# A minibinder against Drosophila odorant-binding protein 19a

The starting design is an 87-residue minibinder that lays two helices across a mostly helical face of general odorant-binding protein 19a from Drosophila melanogaster.

Target sequence: GVTEEQMWSAGKLMRDVCLPKYPKVSVEVADNIRNGDIPNSKDTNCYINCILEMMQAIKKGKFQLESTLKQMDIMLPDSYKDEYRKGINLCKDSTVGLKNAPNCDPAHALLSCLKNNIKVFVFP

Starting design: MTNKEILEKLQELMKKFKNIMAEIALMQNDLDDIEFLQKLTTSFFDAAEDHVKETHPQILPAFLAKKKELIKEVDKVFNEILEEKRQ

Predicted complex (target, then binder):
């Protein structure tokens, strides 16, 4: 499988594209999100949405379950995969009812659910 | 940063991402997984374009020209990988 170095290198590049779009989201806030401290604000939610859309995990506010599972099978080191698959399936309905919410609410809901259901939380 | 520096930085990010996705694609045996990685690469390029549209719109034409060149490189690399794996 993918090495941890490859995983983190790809993640850093994703942050480097998405974070500048949201100048009110500081590097410190992004680091906190990476570590599982996920605020609920328009700017942070939409930063998270930028990452999740790029990863093919969210499309127009709808969680892409099959795409996310495929990405985890490809992009995570083998030791991470079983826990992530279980956590992702537990979160399959986390965005239900939120597709038209204005503040990137589906992204916040999905990532918060994943953080609560995955022990080794990994985010860019 | 100047317009030239911004364009060069985004081009560098896109090239680095393509290279990582190609490295991972070479490790795959499932053709659908290789095609998925190609889509992730173009999704990254699309996100970079959105950044340009929102933050640096005056470099958009130059950026689109570079993106078109890089997409041709992505397609060439991924088609070569797919051809190797079809055997």

On the binder's first helix, Phe17 meets target Ala10, Leu13 and Met14. On the second, Phe44 lies against target Leu13, Met14, Val17 and Met54, while binder Asp33, Phe36 and Leu37 gather around target Ile74. Every structure and outcome here is computed, and none has been measured. Each variant is built on the best design so far, the incumbent, and compared with it.

## D33W/E54D

On the second helix, Asp33 forms a salt bridge with target Lys70 and touches target Ile74, while Glu54 grazes target Lys21. The variant ranks far lower and is dropped. Asp54 pairs with target Lys21, but Trp33 lies against target Asp73 and Ile74 without the old bridge. Trading charge for bulk may be costly, though neither replacement is tested alone.

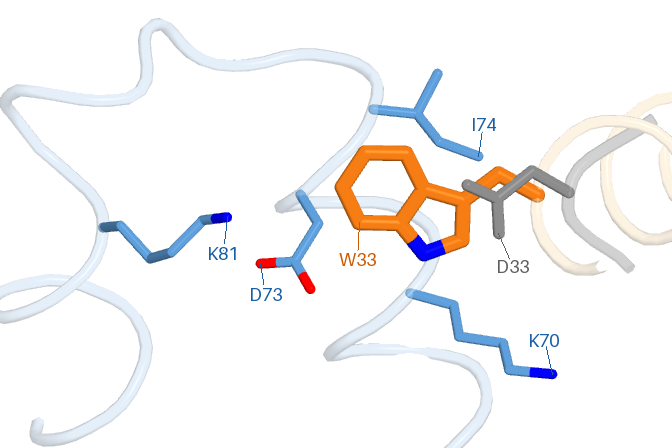
D33W near target Lys70, Asp73 and Ile74, with the old side chain gray, the new one orange and target residues blue. These views use one predicted model apiece and draw its polar contacts as dashes; the description keeps to bonds found in a majority of the models.

## E23Y/S43H

Glu23, on the first helix, hydrogen-bonds to target Gln6. Ser43, on the second, bonds to target Gln56 and touches target Met54. Predicted binding is greatly reduced, so the starting design stays. The variant cannot be placed reliably on the target, leaving no contacts to explain the loss.

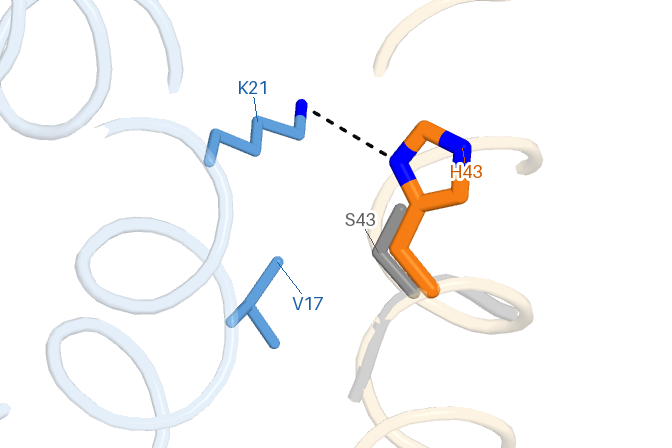
S43H near target Val17 and Lys21, with the old binder laid onto the new pose.

## D33F/F36Q

Asp33 bridges to target Lys70, and Phe36, a turn along, covers target Ser67, Lys70, Gln71 and Ile74. The variant ranks about level and is not kept. Phe33 meets target Asp73 and Ile74, and Gln36 touches only target Ile74. The salt bridge appears dispensable here, perhaps because the new ring compensates.

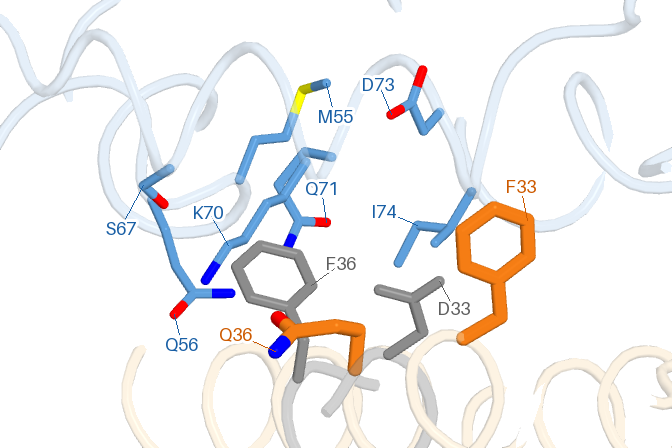
D33F/F36Q beside target Lys70, Gln71, Asp73 and Ile74.

## L40Y/T55K

Leu40, on the second helix, rests against target Met55, Gln56 and Gln71. Farther along, Thr55 has no lasting contact. This variant comes out ahead in the prediction and becomes the incumbent. Tyr40 reaches target Met14, Met55 and Met75 and hydrogen-bonds to target Gln71, while Lys55 bonds to the backbone of target Lys21. Tyrosine plausibly suits a methionine-rich patch with a polar rim, but either replacement could supply the gain.

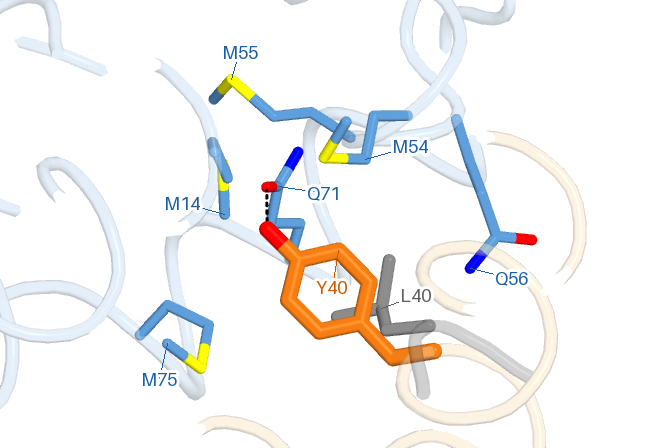
L40Y among target Met14, Met55, Gln71 and Met75.

## M21I/E54Q

Met21, on the first helix, touches target Met75, and Glu54 now forms a salt bridge with target Lys21. Predicted binding is essentially unchanged, and the incumbent stays. Ile21 keeps the nonpolar contact, and Gln54 bonds to the backbone of target Lys21, a bond that binder Lys55 loses. These exchanges may roughly cancel.

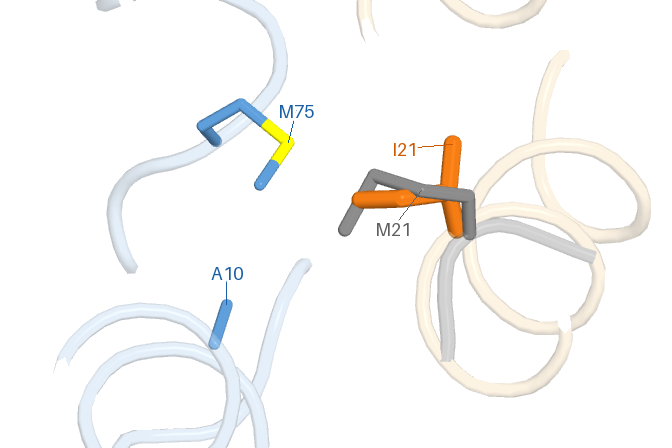
M21I beside target Ala10 and Met75.

## I20R/A47I

Ile20, on the first helix, sits against target Ser9 and Ala10, and Ala47, on the second, against target Met54. The pair comes out far behind in the prediction and is discarded. Arg20 hydrogen-bonds to target Ser9 but leaves target Ala10, while Ile47 still touches target Met54. A charge in a partly nonpolar site, crowding at position 47, or both could be responsible.

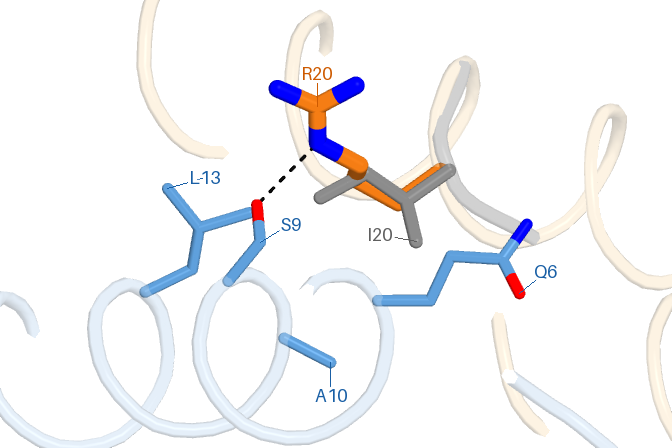
I20R near target Gln6, Ser9, Ala10 and Leu13.

## I20L/K39D

Ile20 contacts target Ser9 and Ala10, while Lys39, on the second helix, only brushes target Gln56. Predicted binding is improved, and both replacements carry forward. Leu20 keeps those neighbors and adds target Gln6. The backbone of Asp39 hydrogen-bonds to target Gln56, as does binder Ser43. Leucine's shape may fit better, or the second helix may settle more favorably; the effects cannot be separated.

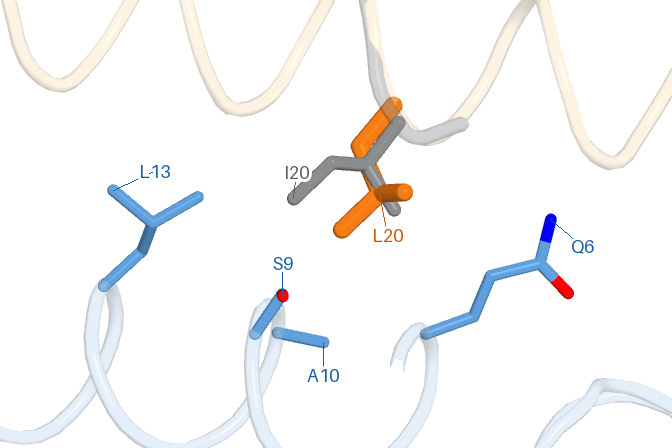
I20L near target Gln6, Ser9, Ala10 and Leu13.

## F36E

In the incumbent, Phe36 lies across target Lys70, Gln71 and Ile74. The ranking hardly moves, so phenylalanine stays. Glu36 still touches target Lys70 and Ile74. Because this replacement comes alone, it is good evidence that the position does not need an aromatic ring.

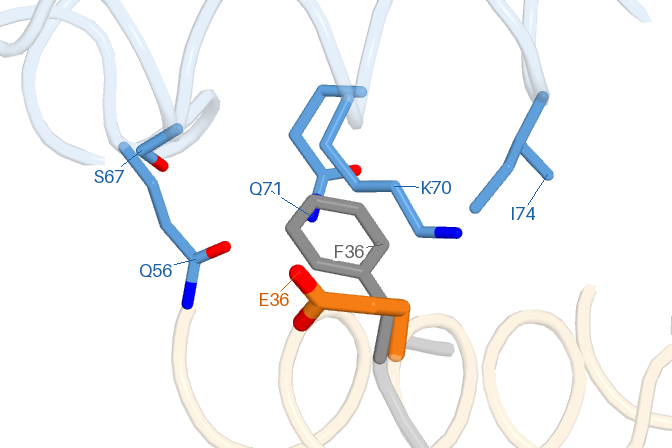
F36E beside target Lys70, Gln71 and Ile74.

## M21L/F44W

Met21 touches target Met75, and Phe44 occupies the patch formed by target Leu13, Met14, Val17 and Met54. The variant ranks far lower and is set aside. Both new residues keep the same partners, but binder Phe17 loses target Met14, and the bonds from binder Asp33 and Asp39 disappear. The larger tryptophan may shift the helices, although Leu21 cannot be cleared of blame.

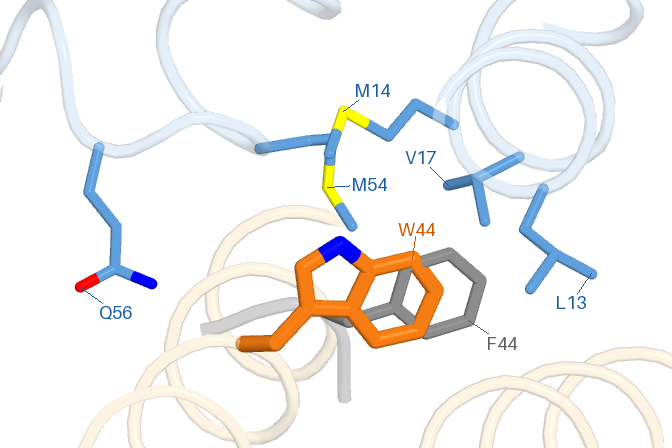
F44W among target Leu13, Met14, Val17 and Met54.

## S43H/F44Y

Ser43 hydrogen-bonds to target Gln56, next to Phe44 in its nonpolar patch. The prediction puts this variant about even with the incumbent, which remains. His43 preserves the bond, and Tyr44 keeps the ring's contacts while bonding to the backbone of target Leu13. The site seems to accept an added hydroxyl. Histidine is also tolerated here, so the earlier E23Y/S43H loss may reflect Tyr23 or the different background.

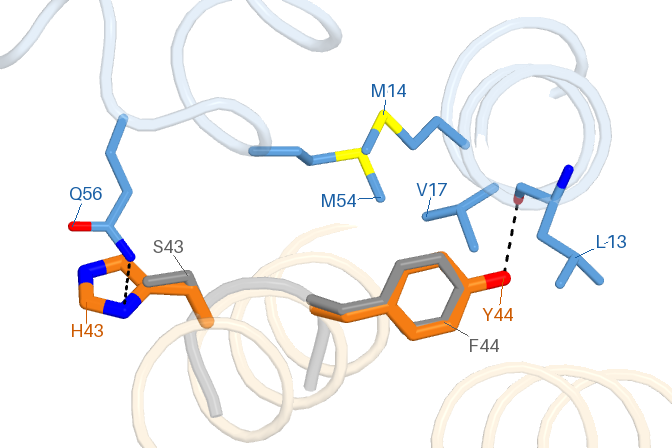
S43H/F44Y beside target Leu13, Met14, Val17, Met54 and Gln56.

## A47G

The methyl group of Ala47 rests on target Met54. Without it, the variant ranks slightly higher and becomes the incumbent. Gly47 only skims target Val17 and Met54, and binder Phe17 regains contact with target Ala10. Glycine usually costs helix stability, but here the extra room may let neighboring residues seat better. That reading also fits the loss with I20R/A47I.

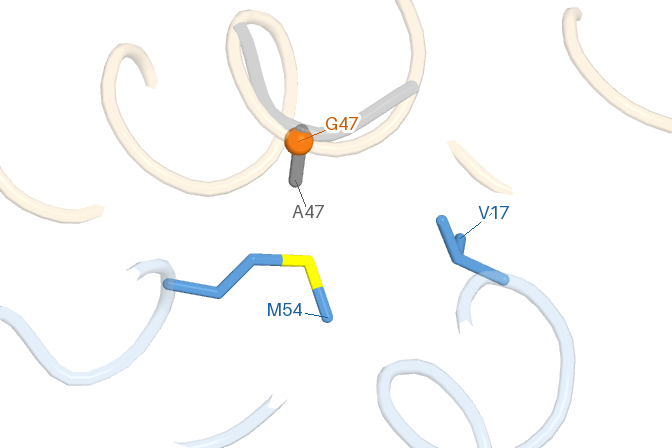
A47G near target Val17 and Met54.

## F36T/L37I

Phe36 and Leu37 both lean on target Ile74, with the ring also reaching target Lys70 and Gln71. Predicted binding is about the same, and neither replacement is retained. Both new residues touch target Ile74. Thr36 hydrogen-bonds to target Lys70, possibly offsetting the lost salt bridge from binder Asp33.

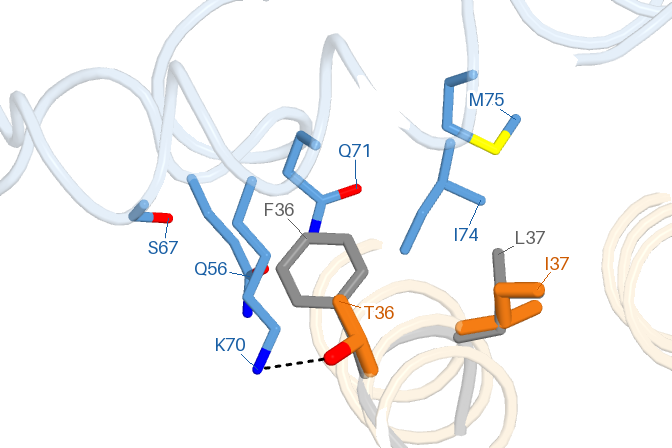
F36T/L37I beside target Lys70, Gln71 and Ile74.

## K16H

Lys16, on the first helix, lies against target Leu13. The variant comes out neither ahead nor behind in the prediction, and lysine stays. His16 makes the same contact, suggesting that either a ring or lysine's hydrocarbon stem can cover this leucine.

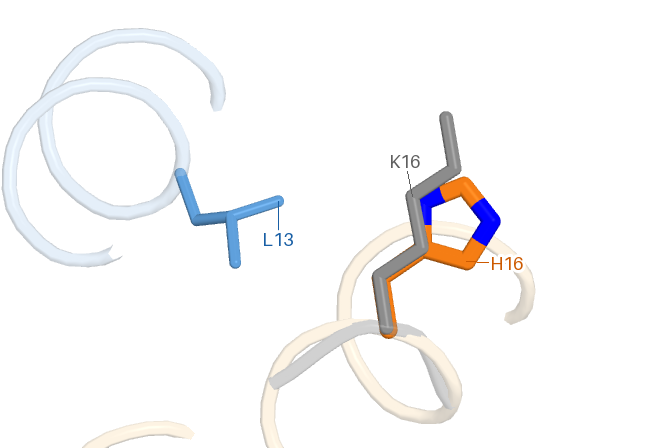
K16H beside target Leu13.

## F36W/Y40Q

Phe36 covers target Lys70, Gln71 and Ile74, while Tyr40 spans the methionine patch and bonds to target Gln71. This variant ranks about equal, leaving the incumbent in place. Gln40 gives up the nonpolar contacts but hydrogen-bonds to target Gln56, Gln71 and the backbone of target Met54. Trp36 extends to target Met75. Together, the new bonds and larger ring may make up for the missing tyrosine.

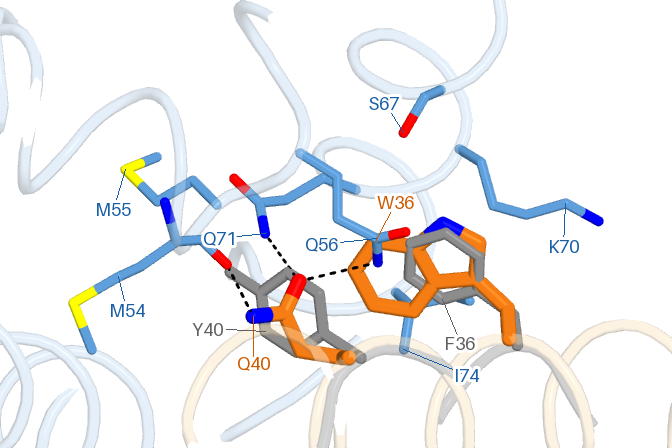
F36W/Y40Q among target Met54, Gln56, Lys70, Gln71 and Ile74.

## What this target wants from a binder

The best design carries I20L/K39D/L40Y/A47G/T55K. It ranks far higher than the start, and its interface is predicted with confidence.

Final design: MTNKEILEKLQELMKKFKNLMAEIALMQNDLDDIEFLQDYTTSFFDGAEDHVKEKHPQILPAFLAKKKELIKEVDKVFNEILEEKRQ

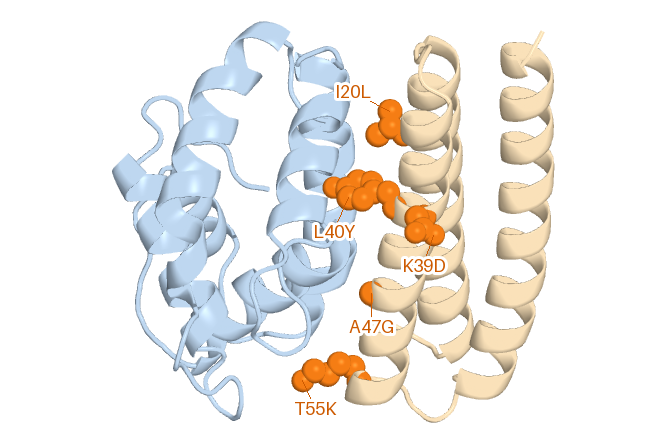
The final complex, with the target pale blue, the binder pale orange and side chains that differ from the start as orange spheres.

The predictions favor a nonpolar center, with binder Phe17 and Phe44 over target Leu13 and Met14, and binder Tyr40 reaching both the target's methionines and its Gln71. On the first helix they favor Leu20 against target Gln6, Ser9 and Ala10, while nonpolar residues at binder positions 21 and 24 cover target Met75. Position 47 does best when small.

Polar contacts border this center: binder Ser43 and the Asp39 backbone engage target Gln56, and binder Glu54 and Lys55 engage target Lys21. Binder position 36 accepts aromatic, polar and acidic side chains, and glutamine can serve at 40 alongside Trp36.

The predictions argue against the pairs that bring Arg20 with Ile47, Trp44 with Leu21, Trp33 with Asp54, or Tyr23 with His43. Each adds bulk at the interface, although no single replacement is isolated as the cause.